The starting design is a nanobody that lies across the strands and adjoining loops of a DUF1918 domain-containing protein from Nocardia, using its framework as well as its CDR loops.

Target sequence: MPSRRSAKNSLSDSDIRQLAAAVDAGRSPTVWFTADAVGIEEGRSGKVVAVADPGEPDFLHVRPAGSGDTLAFSPTELTLTRPRRNPPRASR

Starting design: QVQLVEYGGGSVQAGGYLRLSCVASGSTSSINLMGWYRQAPGKERELVASIYRSGSTYYADSVKGRFTISRDNAKNTVYLQMNSLKPEDTAVYYCAANSRGERRSIYWGQGTQVTVSS

Predicted complex (target, then binder):
Amino acid sequence: MPSRRSAKNSLSDSDIRQLAAAVDAGRSPTVWFTADAVGIEEGRSGKVVAVADPGEPDFLHVRPAGSGDTLAFSPTELTLTRPRRNPPRASR
Amino acid sequence: QVQLVEYGGGSVQAGGYLRLSCVASGSTSSINLMGWYRQAPGKERELVASIYRSGSTYYADSVKGRFTISRDNAKNTVYLQMNSLKPEDTAVYYCAANSRGERRSIYWGQGTQVTVSS
């Protein structure tokens, strides 16, 4: 059977409550995109703008770094774990 | 590919109301979330309200209780009923649609001006 990646650093229910509380307090907490993020490079940072109903898909509203637009993501596409700081390879 | 067209902007006095609509066309089957953003002069564009295909909604605190978002899935149309308008609501309002297709995409309308005078 194929392995599941749900346990790899992606947002937990506790993380989601922490993010929602931060947004309610007027903050825009930083998250990072995981390997499961579609269309966004793994390791890119973003700012959480809003947390919608967790019963919906893609309920995390995030503005990716270098973008002026807010996009919607699922918890599996995001992590609170800052990526490792190795000498970076250029990405496009 | 998705095209979005906004209708219903205009000028009203404070305390008034407006109803915006946004019609989506094109490859709409992958759209899971539609919403309204606004941008006032000199400010960043901000999320106002959004609605999922299921009908679940989200509202910014600044508009809760005054604005209502709704959708007609058969018409691929989202609506924003704006009541108890304040001068602070003056902005260009943009419709947006979020896609869950092979690539995540956001599509924007061209915007419609809402002006609320005291």

The binder's CDR2 sits by target Ala52, Glu56 and Asp58, its CDR3 reaches Leu71, Phe73 and Glu77, and its framework meets His61 and Asp69. Numbering runs sequentially along each chain and follows no antibody scheme. All structures and outcomes here come from computation, not from measurement. The starting design serves as the first lead.

The first variant is L33S/Y58F. Binder Leu33 grazes target His61 and Ala72, while Tyr58 rests on target Ala50 and Ala52. The pair is predicted to hurt binding. The variant cannot be placed reliably, so its contacts are unknown; the loss of either the leucine's bulk or the tyrosine's hydroxyl could be responsible.

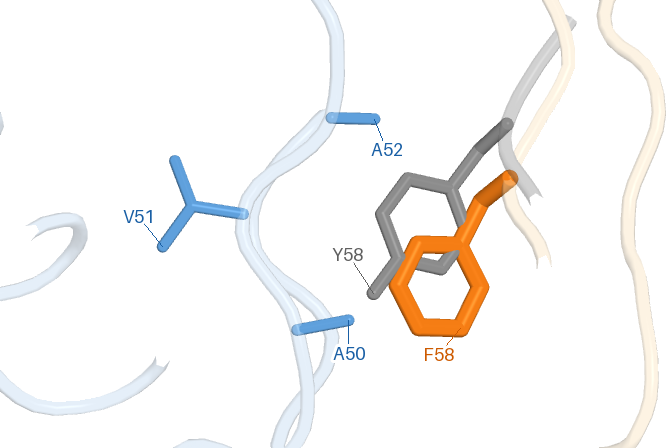
Y58F beside target Ala50, Val51 and Ala52, with the old side chain gray, the new one orange and target residues blue. Each close-up shows one of several predicted models, with close polar atoms joined by dashes; a bond that most other predictions lack is treated as absent in the text.

Y52I/I106L alters Tyr52, which lies against target Ala52, Glu56 and Asp58 and hydrogen-bonds to the Asp58 backbone, and Ile106, which touches target Leu71. When it is introduced into the current lead, predicted binding is weakened. No dependable arrangement emerges. Isoleucine has neither the ring nor the hydroxyl of tyrosine, a plausible cost.

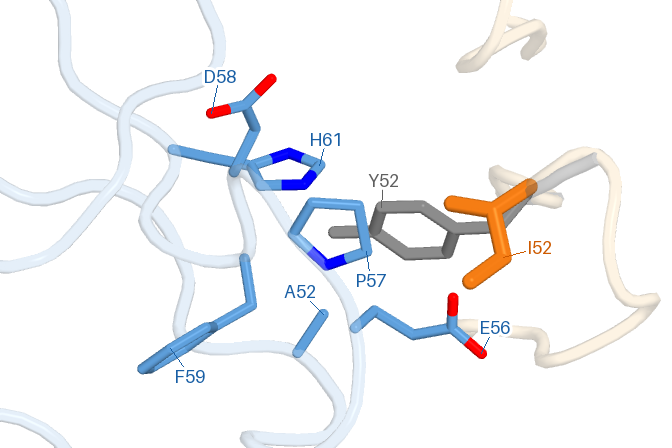
Y52I, laid onto the earlier pose, near target Ala52, Glu56 and Asp58.

L33F/I106L enlarges Leu33, at the fringe of target His61 and Ala72, and reshapes Ile106 on target Leu71. Placed in the current lead, it shifts modelled binding unfavorably. The new contacts are uncertain, but both sites stay hydrophobic, suggesting that shape matters at one or both.

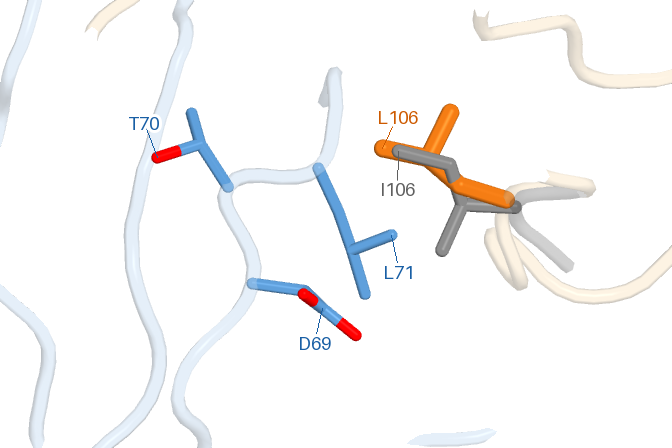
I106L, overlaid on the earlier pose, beside target Asp69, Thr70 and Leu71.

S50R/R100T replaces Ser50, which brushes target His61, and Arg100, which leans on target Asp58. This form is expected to grip the target much less tightly, and its position is unresolved. Arginine may crowd the space by target His61, while threonine removes a positive charge from beside an acidic loop.

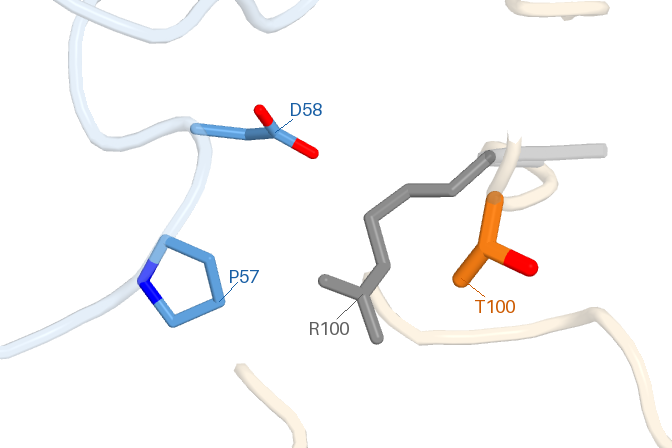
R100T, laid onto the earlier pose, with target Pro57 and Asp58.

Consider next S30G/N98I. Binder Ser30 has no steady partner, and Asn98 only skims target Thr70, Leu71 and Ala72. The combination hurts predicted binding and yields no trustworthy complex. Such faint original contacts explain little, though a flexible glycine or a β-branched isoleucine could disturb the binder's loops.

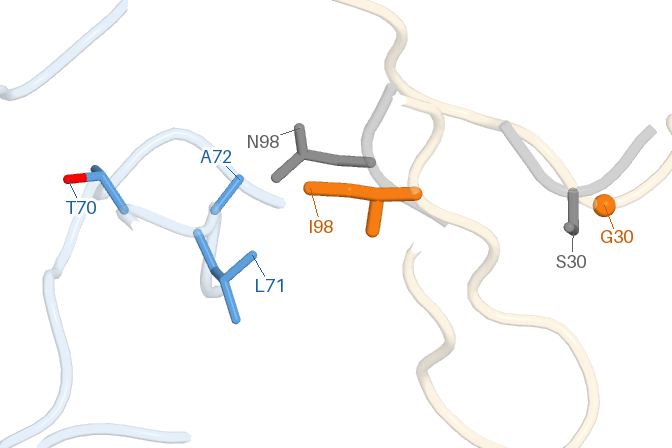
N98I and S30G, shown with target Thr70, Leu71 and Ala72.

S29F/S56K changes Ser29, which makes no lasting target contact, and Ser56, which touches and hydrogen-bonds to target Glu56. With these replacements, computed binding improves, and the variant becomes the current lead. Lys56 stays against target Glu56 and forms a salt bridge with target Asp53, although binder Arg45 loses its bridge to target Asp69. Lysine seems suited to this acidic loop, but Phe29, while still without a steady contact, may contribute indirectly.

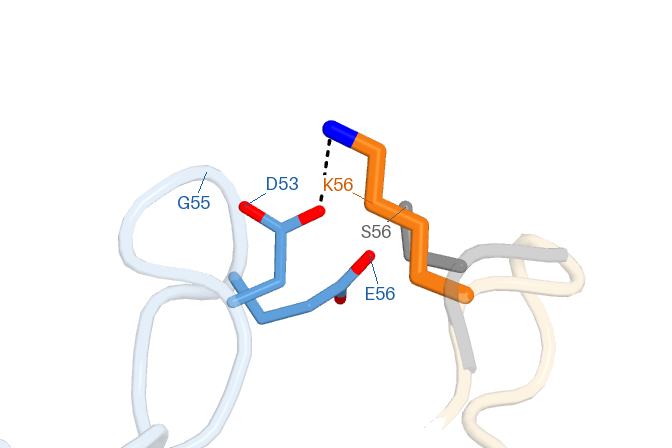
S56K beside target Asp53, Gly55 and Glu56.

Y58R/I106S replaces Tyr58, over target Ala50 and Ala52, and Ile106, now against target Asp69 and Leu71. In the current lead, it shifts predicted binding sharply for the worse. No reliable placement is found. A charge facing two alanines and a small polar group facing leucine probably both sacrifice nonpolar contact.

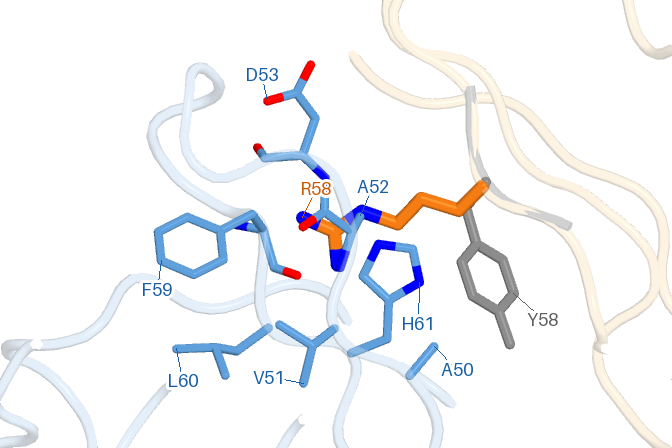
Y58R, superimposed on the earlier pose, near target Ala50, Ala52 and His61.

S54N/R104K involves Ser54, hydrogen-bonded to target Glu56, and Arg104. This arginine hydrogen-bonds to the target backbone at Val38 and Ala72, lies on Leu71 and Phe73, and forms a salt bridge with Glu77. The resulting binder is predicted to hold far less tightly, with no well-defined pose. Lysine keeps the charge but probably cannot reproduce the several bonds of the flat guanidinium group; Asn54 may add to the loss.

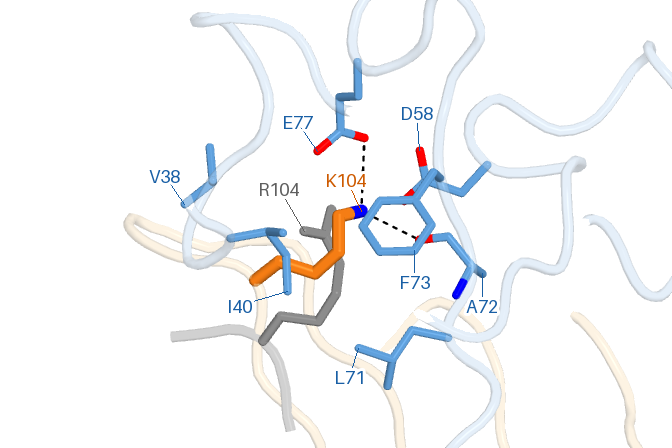
R104K among target Val38, Leu71, Ala72, Phe73 and Glu77.

In L33F/R104K, the same arginine is replaced along with Leu33, which now rests on target His61. This greatly hurts modelled binding, and the geometry is again uncertain. Two large losses sharing R104K point toward the arginine, although neither isolates it.

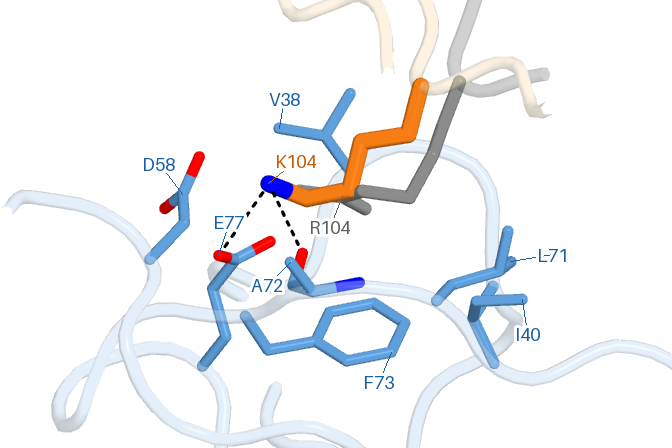
R104K with target Val38, Ala72, Phe73 and Glu77.

F29S/N98L restores serine at a position lacking steady contacts and replaces Asn98, still lightly touching target Thr70, Leu71 and Ala72. When both enter the current lead, predicted binding is much weakened. The variant has no convincing pose, and the old contacts do not explain the drop. One possibility is that Phe29 supports the conformation of CDR1.

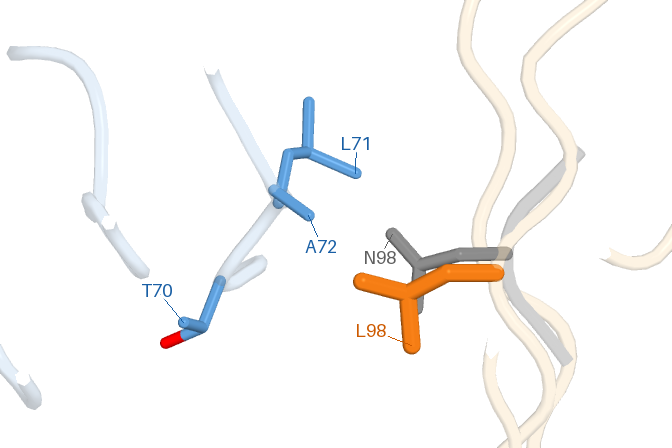
N98L beside target Thr70, Leu71 and Ala72.

Y52Q/I106K removes Tyr52, which now adds a hydrogen bond with target His61 to its earlier contacts, and Ile106, on target Asp69 and Leu71. The pair moves computed binding strongly in the unfavorable direction. New contacts cannot be assigned, but glutamine lacks the ring's broad surface, and lysine may be a poor neighbor for target Leu71.

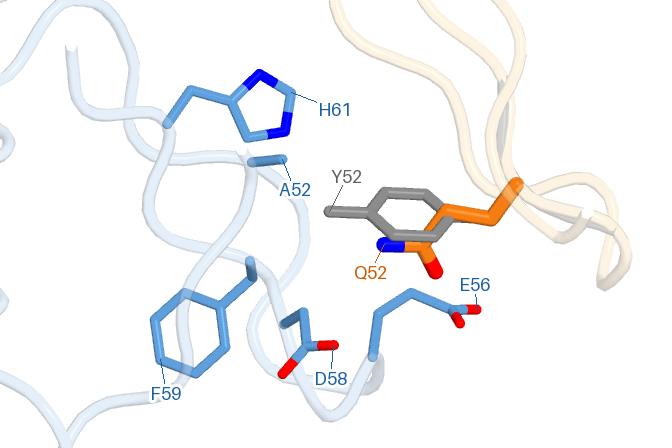
Y52Q, laid onto the earlier pose, near target Ala52, Glu56, Asp58 and His61.

Y52R/R100S exchanges that same tyrosine together with Arg100, now salt-bridged to target Asp58 and Glu77. This form is expected to grip far more loosely and cannot be positioned with confidence. Even beside an acidic loop, a new arginine apparently does not make up for losing the ring and the existing bridges.

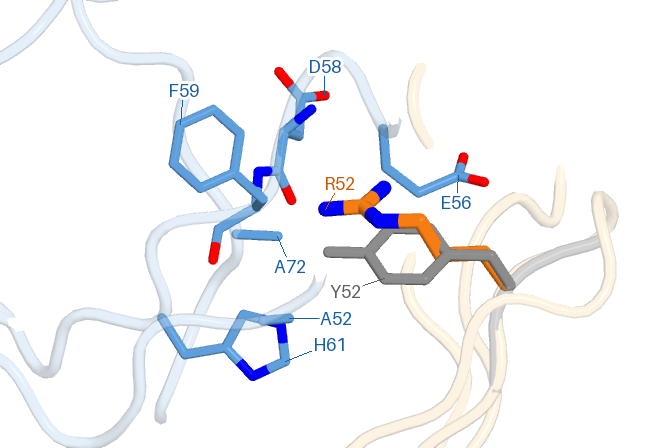
Y52R, overlaid on the earlier pose, near target Glu56, Asp58 and His61.

The next variant, S54N/E102Y, changes Ser54, the hydrogen-bond partner of target Glu56, and Glu102, which just reaches target Val38. It severely hurts predicted binding, leaving the interface undefined. Asparagine may be too long to preserve the serine's bond, though the bulky tyrosine could also disturb CDR3.

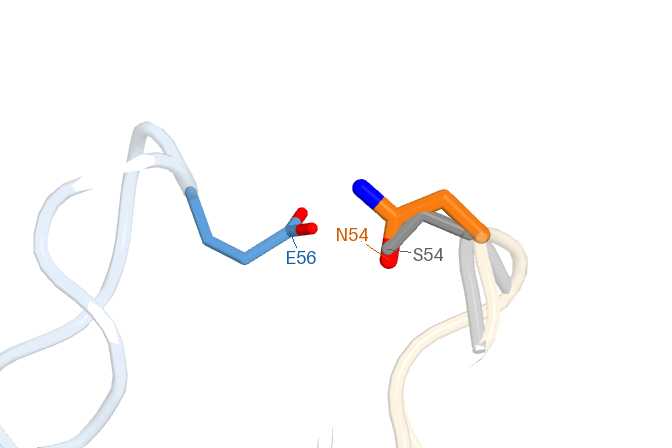
S54N, laid onto the earlier pose, beside target Glu56.

Y58V/R103E replaces Tyr58, on target Ala50 and Ala52, and Arg103, which has no consistent target partner. When it is introduced, modelled binding improves, and both replacements pass into the current lead. Val58 sits against target Ala52 and His61, while Glu103 grazes target Val38. In the framework, Glu44 gains a salt bridge to target Arg63, and Arg45 hydrogen-bonds to that residue through the backbone and regains its bridge to target Asp69. Binder Asp61 is also no longer close to the like charge of target Asp24. Against these gains, Arg104 loses contact with target Leu71, and Ile106 with target Asp69. The compact valine may let the framework settle closer, but the charge reversal could contribute too.

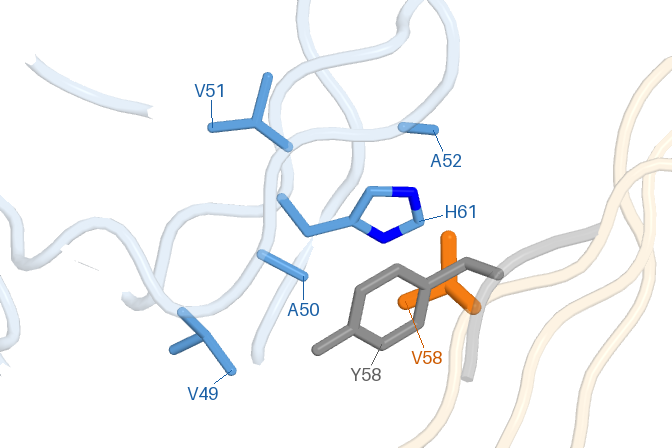
Y58V beside target Ala50, Ala52 and His61.

K56S/N98L changes Lys56, which bridges to target Asp53 and touches Glu56, and Asn98, now without a steady contact. Placed in the current lead, it shifts predicted binding favorably and is carried forward. Ser56 remains against target Glu56, and Leu98 meets target Leu71. Val58 additionally reaches target Ala50, while Arg104 returns to target Leu71 and gives up its packing against Val38. Added hydrophobic contact is the likely benefit, and the lysine's bridge appears dispensable here. Since N98L also featured in a large predicted loss, its effect may depend on context, or F29S may have caused that loss.

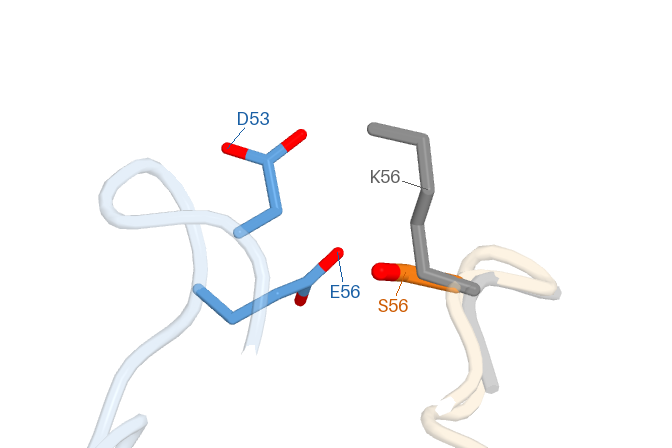
K56S beside target Asp53 and Glu56.

Y52T/S54N alters Tyr52, which lies on target Ala52 and Glu56 and bonds to the Asp58 backbone, and Ser54, still bonded to target Glu56. This form is predicted to grip much less tightly. No credible pose results, perhaps because both replacements undermine the hold on the same target loop.

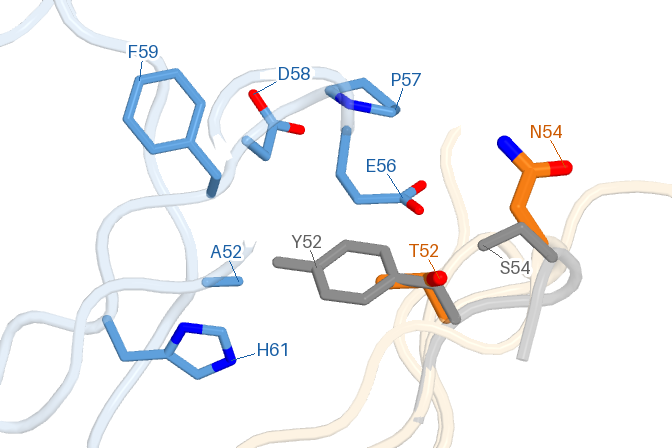
Y52T and S54N, superimposed on the earlier pose, near target Ala52, Glu56 and Asp58.

N32D/S50A concerns two light contacts, Asn32 with target Pro57 and Ser50 with target His61. It leaves predicted binding about the same, and the current lead is retained. Asp32 has no steady partner, while binder Ala50 still brushes target His61. Neither the original amide nor the hydroxyl seems to contribute much.

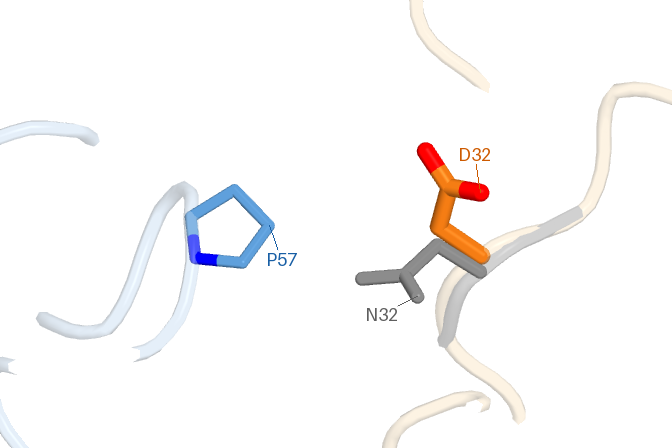
N32D beside target Pro57.

Y52P/R104K replaces the tyrosine bonded to the target's Asp58 backbone and the arginine spanning target Val38, Leu71, Ala72, Phe73 and Glu77. When both are introduced, computed binding is greatly weakened, and no reliable complex is obtained. Proline removes the aromatic ring and may distort CDR2, while lysine probably loses part of the arginine's bonding network.

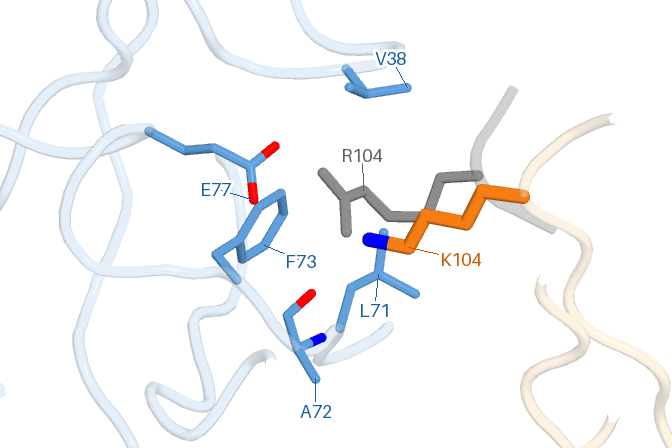
R104K, laid onto the earlier pose, among target Val38, Leu71, Ala72, Phe73 and Glu77.

The best design overall is S29F/Y58V/N98L/R103E, with position 56 back at serine. It is predicted to bind far better than the starting design, and its interface is modelled with confidence.

Final design: QVQLVEYGGGSVQAGGYLRLSCVASGSTFSINLMGWYRQAPGKERELVASIYRSGSTVYADSVKGRFTISRDNAKNTVYLQMNSLKPEDTAVYYCAALSRGEERSIYWGQGTQVTVSS

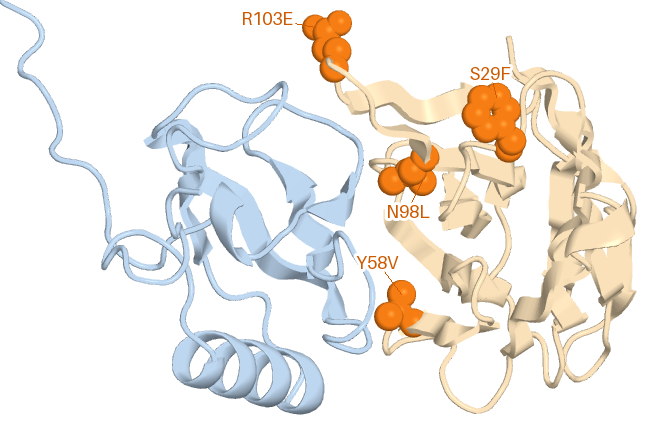
The final complex, with the target pale blue, the binder pale orange and side chains that differ from the start as orange spheres.

The predictions favor a binder that holds the target's acidic Glu56–Asp58 loop with tyrosine at 52 and a small hydrogen-bonding serine at 54. They also favor arginines at 100 and 104, the first pairing with target Asp58 and Glu77, the second combining a bridge to Glu77 with backbone hydrogen bonds and contact with Leu71 and Phe73. Nonpolar patches appear to suit modest aliphatic side chains: valine at 58 over target Ala50, Ala52 and His61, and leucine at 98 against target Leu71. The framework completes the interface, with Glu44 and Arg45 complementing target Arg63 and Asp69, and Tyr37, Leu47 and Trp108 covering the surface around target His61, Asp69 and Thr70. Phe29 and Glu103 are worth retaining, although direct contacts do not establish their roles.

The predictions disfavor variants that replace binder Tyr52, Arg100 or Ile106, put lysine at 104 or asparagine at 54, change Leu33 to serine or phenylalanine, or bring arginine to 50 or 58. Because every variant carries paired replacements, each of these preferences remains an inference about the individual position.